Interviewer: What surface does the binder cover on YusV, a putative siderophore transport ATP-binding protein?

Designer: A stretch of helices, strands and loops, with hydrophobic patches among charged side chains. The structures and binding effects we discuss are computed predictions, not measurements.

Interviewer: The target's sequence is MISVQNVSYQLRGKTLISPLSFEVQPGEVLGLIGPNGSGKSTLLRLLAGITQPSRGEVFLKGKAIHQLQRGEVARQMAFVTQQAETHEHIQVRDAVELGRTPWLSLLNPWSERDRCIVDDAMHALSIQHLGDRIWQTLSGGERQRVHLARALAQQPEILLLDEPTNHLDIQNQLAILQLVETLKTTIVVALHDLNQAARCDRLIIMHASRLVAIGKPEEVLTPDRIWDVFGVNTRTIHDPELQRPLLHFF

The starting 65-residue minibinder is MPSESARKVIRMLRKFVGSDLNEHELEVIIEFLKELARDSKNDEEAREEIEEILRYAEDRLKKLR

The two are predicted to dock like this:
Amino acid sequence: MISVQNVSYQLRGKTLISPLSFEVQPGEVLGLIGPNGSGKSTLLRLLAGITQPSRGEVFLKGKAIHQLQRGEVARQMAFVTQQAETHEHIQVRDAVELGRTPWLSLLNPWSERDRCIVDDAMHALSIQHLGDRIWQTLSGGERQRVHLARALAQQPEILLLDEPTNHLDIQNQLAILQLVETLKTTIVVALHDLNQAARCDRLIIMHASRLVAIGKPEEVLTPDRIWDVFGVNTRTIHDPELQRPLLHFF
Amino acid sequence: MPSESARKVIRMLRKFVGSDLNEHELEVIIEFLKELARDSKNDEEAREEIEEILRYAEDRLKKLR
């Protein structure tokens, strides 16, 4: 699905991403974890084609992403970032409908199909009842669901998420994680919480601009590595009903 | 001349170009508007509307970079 081959990135002489290589499999949920400033957001921007690597190549389904038009990328990939500003008079339905833009043209005008896709995206995020609400009136959890619905309306094969649970209460964090887990799309998600990350199929651990580990959560989330990367003590708790590691921080 | 559906999208984009769109989304919208402006060469009113929105979108993208 995505192939990253010997990619590095430097800005003003500072290395923000040291050379790294990896692949994302179709239908995989790949988590990105690491301390602040370790390169997670920069790596997501490289995967999205927003930032061109200093060396190496990012391939989207075998084609170098920098050779693709933005519309071609947007028909295959959606990128959800944390936005600081709001346009407070925008209705929620209008915000989700914008996700259809990559599919519209003179030959493919807005149609009933687009309305159905938008409705389905809003249903998936449980926001269909909010369609006429003004953006300003939404809670943070509701706004995050609208961002996700707009991304789903693009019908992406790949979904890139930059800390989608940040600043939400635990109920909304869990709801978003569960929803993401039920999607059958390929997902790359940057996460702050290591127990949230343990829900992913594989993890990349970033530290000091380097990819220091990649693999299944149980293989890469070891007490020694967590100490080396995050500076905290942990122990792994094995719940026989859980199919993933559960970390206790002390 | 833009279709009614394309005019719907243009009207919606006028509300959003200075708002919560990220750089990726703005680049897609700018590409769409440029294509639409080229296709509307013979409709001065539509072209002027599209170009006004395009200016706002491009200014917004510059601020994000």

Each trial is compared with the parent, the best design so far. What does F16L do in the binder's first helix?

Designer: It gives a large predicted loss. Phe16 lies against the target's Ile90, Asp94, Ala95 and Leu98. Leucine may fill that patch less well, but the complex has no reliable pose to show why.

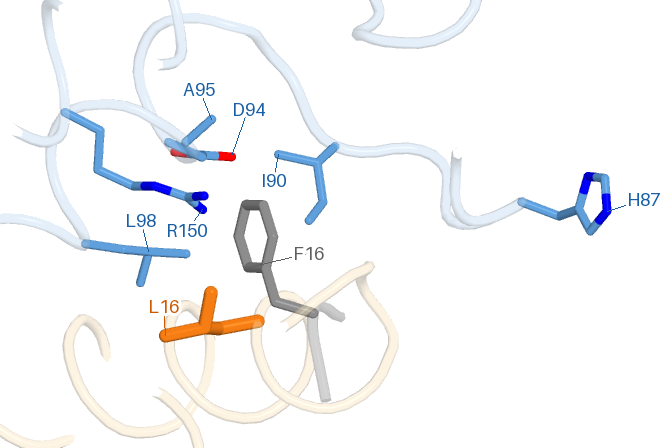
Close-up of F16L near the target's Ile90, Asp94, Ala95 and Leu98, with the old side chain gray, the new one orange and target residues blue. Throughout, dashed lines are the polar contacts of just the one model drawn; only those that persist from model to model count as bonds in the text.

Interviewer: And K15L, next door?

Designer: It is predicted to bind more weakly, again with an uncertain pose. Lys15 only grazes the target's Ile90 and Asp94, but its positive charge may suit that acidic neighbor.

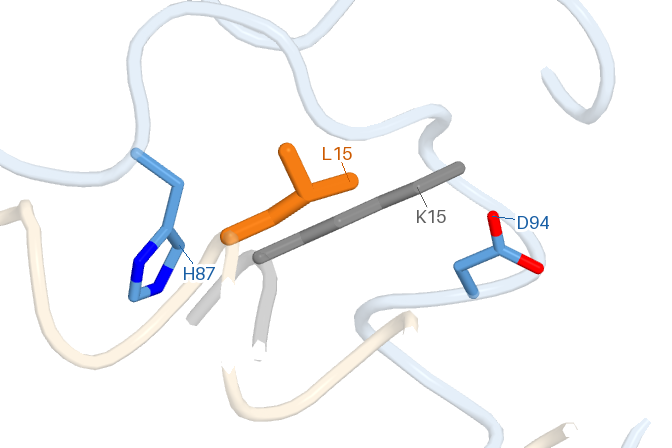
K15L with the target's His87 and Asp94.

Interviewer: What about R60E, in the third helix?

Designer: Predicted binding is essentially unchanged. Neither side chain keeps steady contact with the target, which probably explains why reversing the charge matters so little.

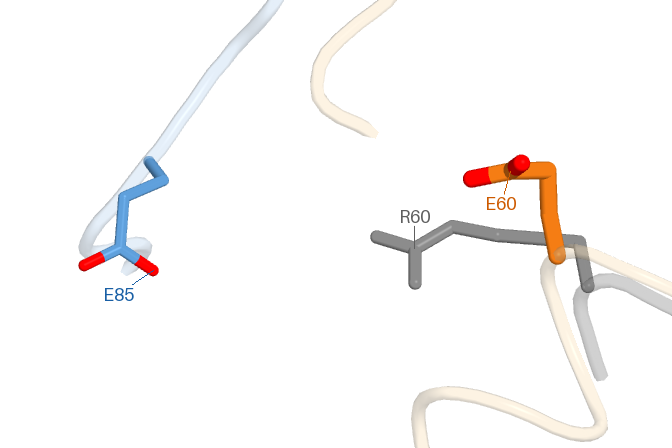
R60E with the target's Glu85.

Interviewer: How do A6L in the first helix and D20G in the following loop fare?

Designer: They bring a predicted gain and form the new parent. Leu6 reaches the target's Ser105 and Leu106, whereas alanine had no steady contact. Gly20 gives up the aspartate's salt bridge to target Arg150 and its packing against Gln83, Trp135 and His147. Added hydrophobic contact or a freer loop could outweigh that, but the two edits cannot be separated.

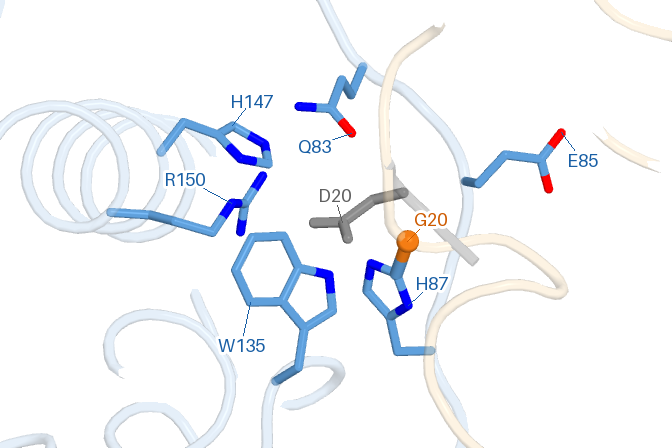
D20G with the target's Gln83, Trp135, His147 and Arg150.

Interviewer: What happens with H24M, in the second helix?

Designer: The design is predicted to bind more tightly, and Met24 is carried forward. Histidine touches the target's Ile50 and Phe79, while methionine meets Ile50, Val73, Ala74 and Met77. A long, nonpolar side chain seems better suited to this hydrophobic pocket.

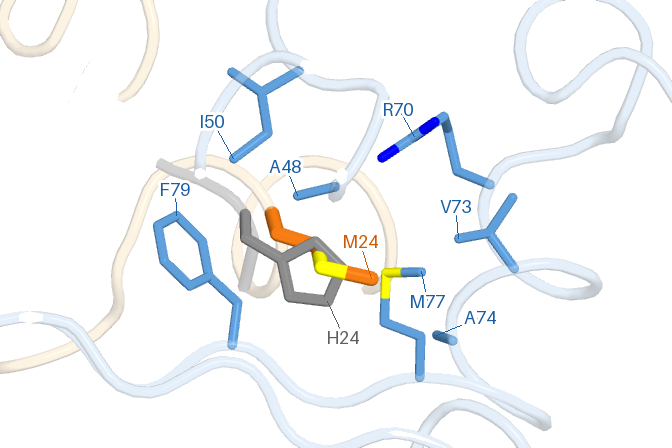
H24M with the target's Ile50, Val73, Ala74, Met77 and Phe79.

Interviewer: And E25R with E27P, in that same helix?

Designer: The predicted loss is large, and no dependable pose emerges. In the parent, Glu25 forms a salt bridge with target Arg150, and Glu27 with target Arg70. Arginine could repel the former, while proline removes a charge and may distort the helix. Either could be responsible.

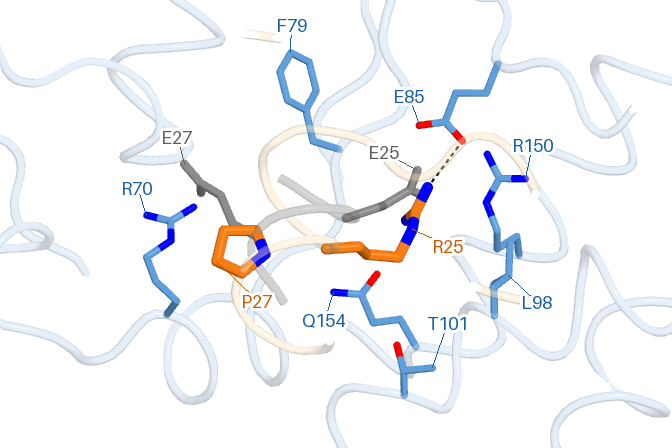
E25R and E27P with the target's Arg70 and Arg150.

Interviewer: What does N22D do in the loop?

Designer: It is predicted to bind far more weakly. Asn22 hydrogen-bonds to the backbone of target Phe79 and rests against Thr81, but aspartate only brushes them. The likely reason is that its carboxylate cannot donate a hydrogen bond as the amide can.

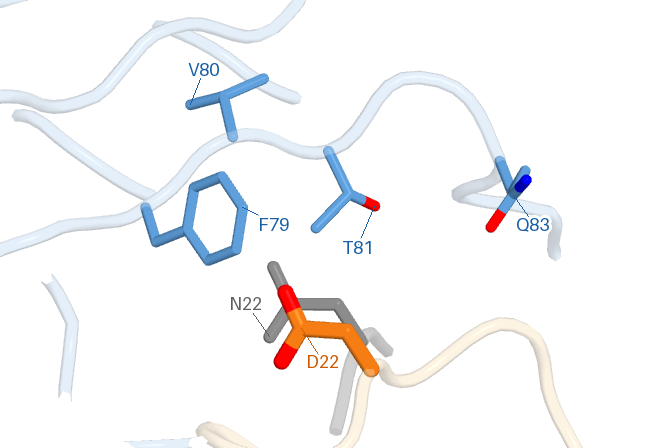
N22D with the target's Phe79 and Thr81.

Interviewer: How about M24V with E27Q?

Designer: That pair produces a predicted loss. The shorter Val24 touches the target's Ile50 and Phe79 but no longer reaches Val73, Ala74 or Met77. Gln27 trades the salt bridge to target Arg70 for a hydrogen bond. Both changes plausibly contribute.

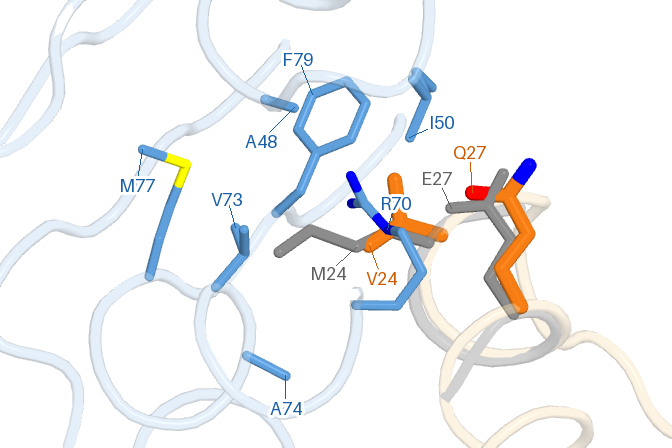
M24V and E27Q with the target's Ile50, Arg70, Val73, Ala74, Met77 and Phe79.

Interviewer: What does N22A do?

Designer: It causes a large predicted loss. Alanine drops the hydrogen bond to target Phe79 and hardly reaches Thr81. Since a neutral residue fares poorly here just as aspartate does, the missing amide looks like the common cause.

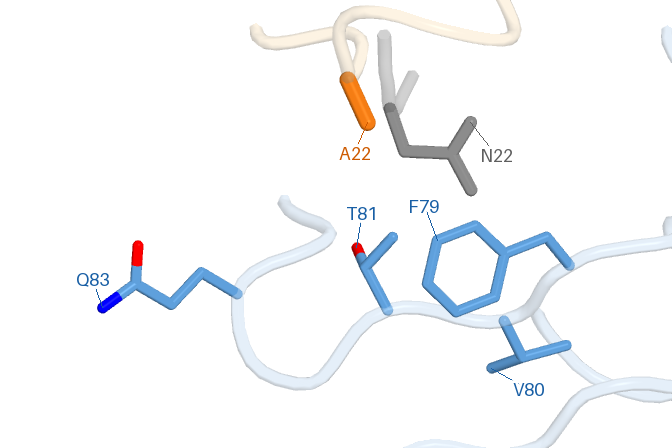
N22A with the target's Phe79 and Thr81.

Interviewer: And M12H, in the first helix?

Designer: Predicted binding stays about level, so the parent keeps Met12. Both side chains merely skim target Glu97, apparently leaving little to gain or lose.

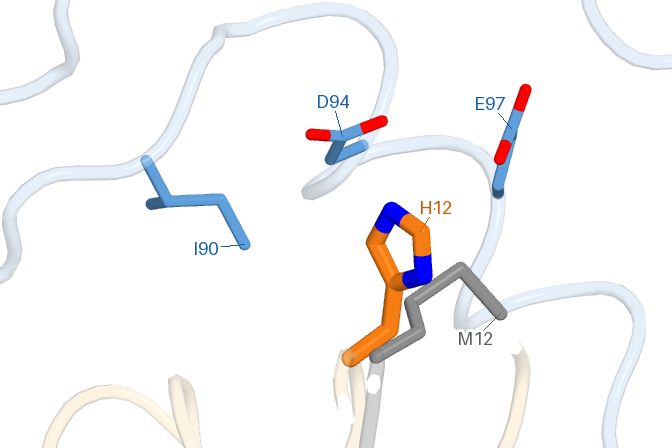
M12H with the target's Ile90, Asp94 and Glu97.

Interviewer: What comes of L21I, in the loop?

Designer: A predicted loss. Leu21 hydrogen-bonds through its backbone to target Gln83, while isoleucine makes only glancing contact with Gln83, Leu98 and Arg150. Branching closer to the backbone may alter how the loop sits.

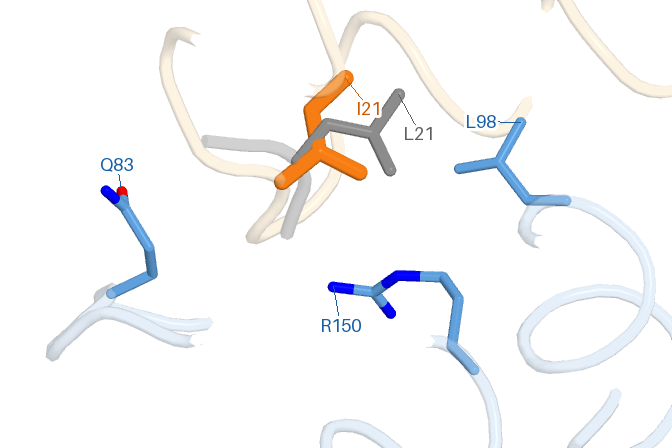
L21I with the target's Gln83, Leu98 and Arg150.

Interviewer: And F16D together with L21Y?

Designer: This design is predicted to bind more weakly. Asp16 retains contact with target Ile90 but loses Leu98 and Asp94, whose charge may repel it. Tyr21 leans on the target's Leu98 and Arg150, without the backbone bond to Gln83. Neither edit can take the blame alone.

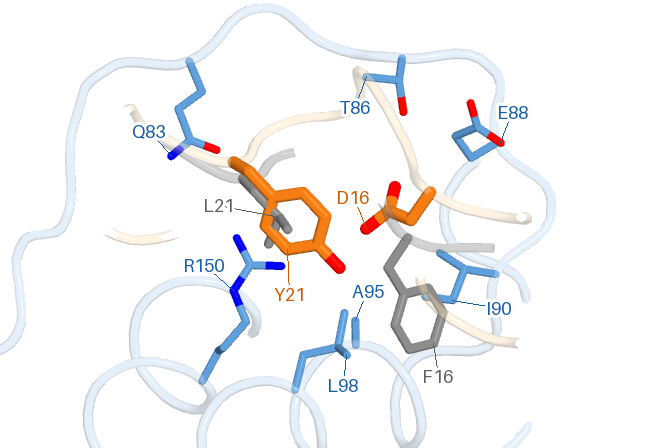
F16D and L21Y with the target's Gln83, Ile90, Leu98 and Arg150.

Interviewer: What about E23V and E27Y, in the second helix?

Designer: Together they give a predicted loss. Val23 still touches target Ile50, and Tyr27 lies against Ile50 and Arg70, but the salt bridges to the target's Arg45 and Arg70 are gone. Packing apparently does not replace those charge pairs.

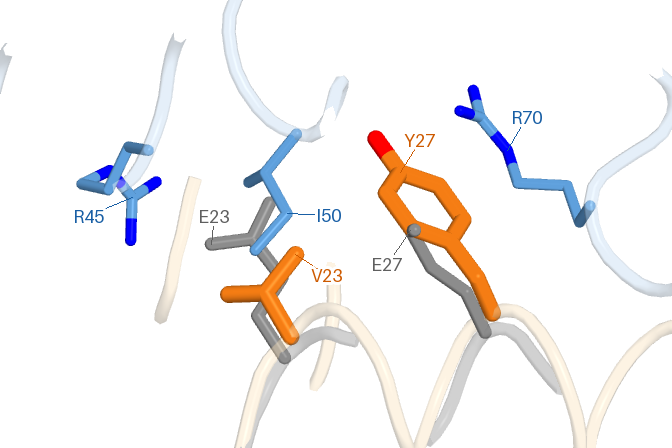
E23V and E27Y with the target's Arg45, Ile50 and Arg70.

Interviewer: How does G20A with E27H fare?

Designer: It is predicted to bind more weakly. Ala20 lacks glycine's backbone hydrogen bond to target Gln83 and just grazes Leu98. His27 stays against target Arg70 without a salt bridge. The pose also shifts, and binder Met24 loses the target's Val73 and Ala74, so the cause is hard to localize.

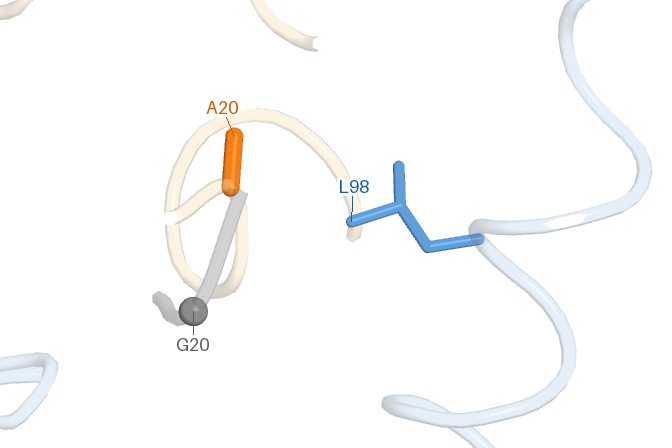
G20A with the target's Leu98, the old binder laid onto the new pose.

Interviewer: What happens with F16A and M24F?

Designer: There is a predicted gain, and both edits enter the parent. Phe24 keeps methionine's four target partners and adds Ala48, Arg70 and Phe79. Ala16 still touches the target's Asp94 and Leu98 but loses Ile90, and binder Asn22 gains a hydrogen bond to target Thr81.

A fuller pocket is a plausible explanation, although neither edit is tested alone. Position 16 evidently can do without a ring in this setting, so side-chain size alone does not explain the earlier F16L result.

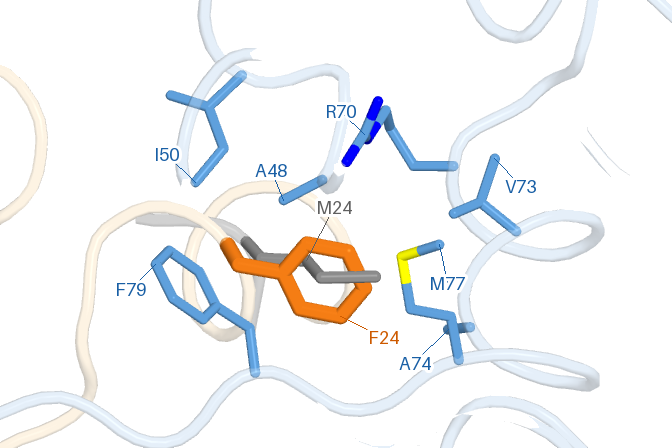
M24F with the target's Ala48, Ile50, Arg70, Val73, Ala74, Met77 and Phe79.

Interviewer: And K15R?

Designer: It is predicted to bind more tightly and becomes the parent. Arginine lies against target Asp94 just as lysine does, so that contact does not explain the difference. Binder Ser19, however, gains side-chain and backbone hydrogen bonds to target Arg150, suggesting an indirect effect on the loop.

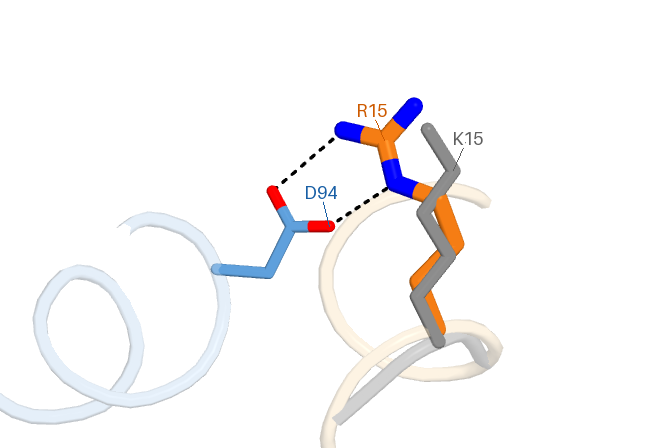
K15R with the target's Asp94.

Interviewer: What about M12H with S19G?

Designer: The result is a predicted loss. His12 keeps methionine's contacts with the target's Glu97 and Leu98 but loses Trp110. Gly19 retains the backbone bond to target Arg150 but lacks serine's side-chain bond and its packing on Ile90 and Ala95. The earlier neutral M12H result points toward S19G, though Met12 is more engaged in this parent and may matter too.

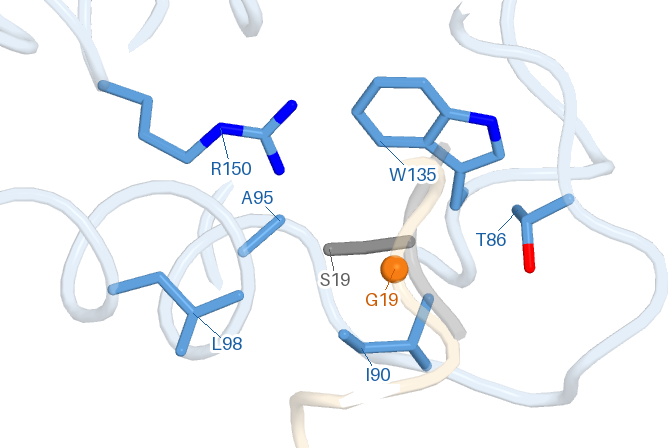
S19G with the target's Ile90, Ala95 and Arg150.

Interviewer: And M1R, at the binder's N-terminus, with L21F?

Designer: That combination is predicted to bind more weakly. Met1 rests on target Leu106, which arginine scarcely reaches, while Phe21 meets the target's Leu98 and Arg150 as leucine does. Binder Lys8 and Met12 also lose target Trp110. The first helix may sit differently, but the edits' effects cannot be untangled.

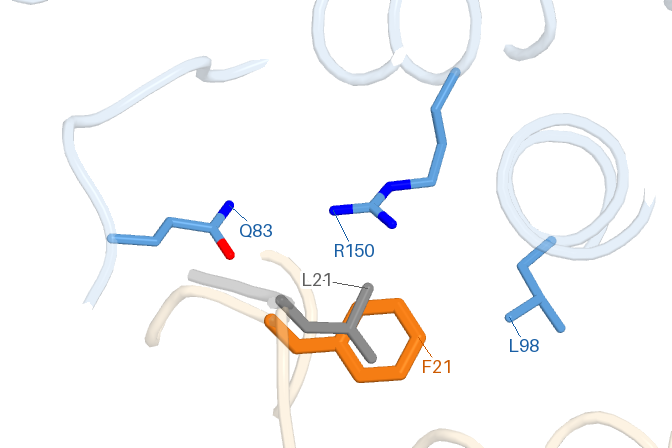
L21F with the target's Gln83, Leu98 and Arg150.

Interviewer: Which design is best overall?

Designer: The one carrying A6L, K15R, F16A, D20G and H24F. It is predicted to bind far more tightly than the start, with a confidently modelled interface.

Its sequence is MPSESLRKVIRMLRRAVGSGLNEFELEVIIEFLKELARDSKNDEEAREEIEEILRYAEDRLKKLR

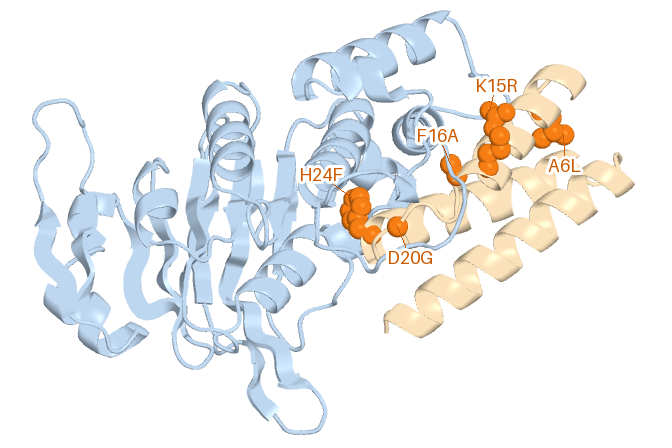
The final complex, with the target pale blue, the binder pale orange and side chains that differ from the start as orange spheres.

Interviewer: What does this target want from a binder?

Designer: The predictions favor a large hydrophobic side chain at binder position 24, in the pocket lined by the target's Ile50, Val73, Ala74, Met77 and Phe79. They favor asparagine at 22, bonding to target Phe79's backbone, and glutamates at 23, 25 and 27, facing the target's Arg45, Arg150 and Arg70 respectively, although those glutamates are only changed in paired edits.

Around the binder's loop, they favor arginine at 15 beside target Asp94, serine at 19 bonding to target Arg150, and leucine at 21 against target Leu98. Leu6 with Gly20, and Ala16 with Phe24, are supported only as pairs. Binder Met12, Val28 and Phe32 supply further nonpolar packing.

The predictions argue most clearly against replacing the binder's Asn22, and against leucine at 15 or 16 and isoleucine at 21 in the parents tried. More tentatively, they discourage a small side chain at 24, an acid at 16, proline in the second helix, and giving up the salt bridges to the target's arginines.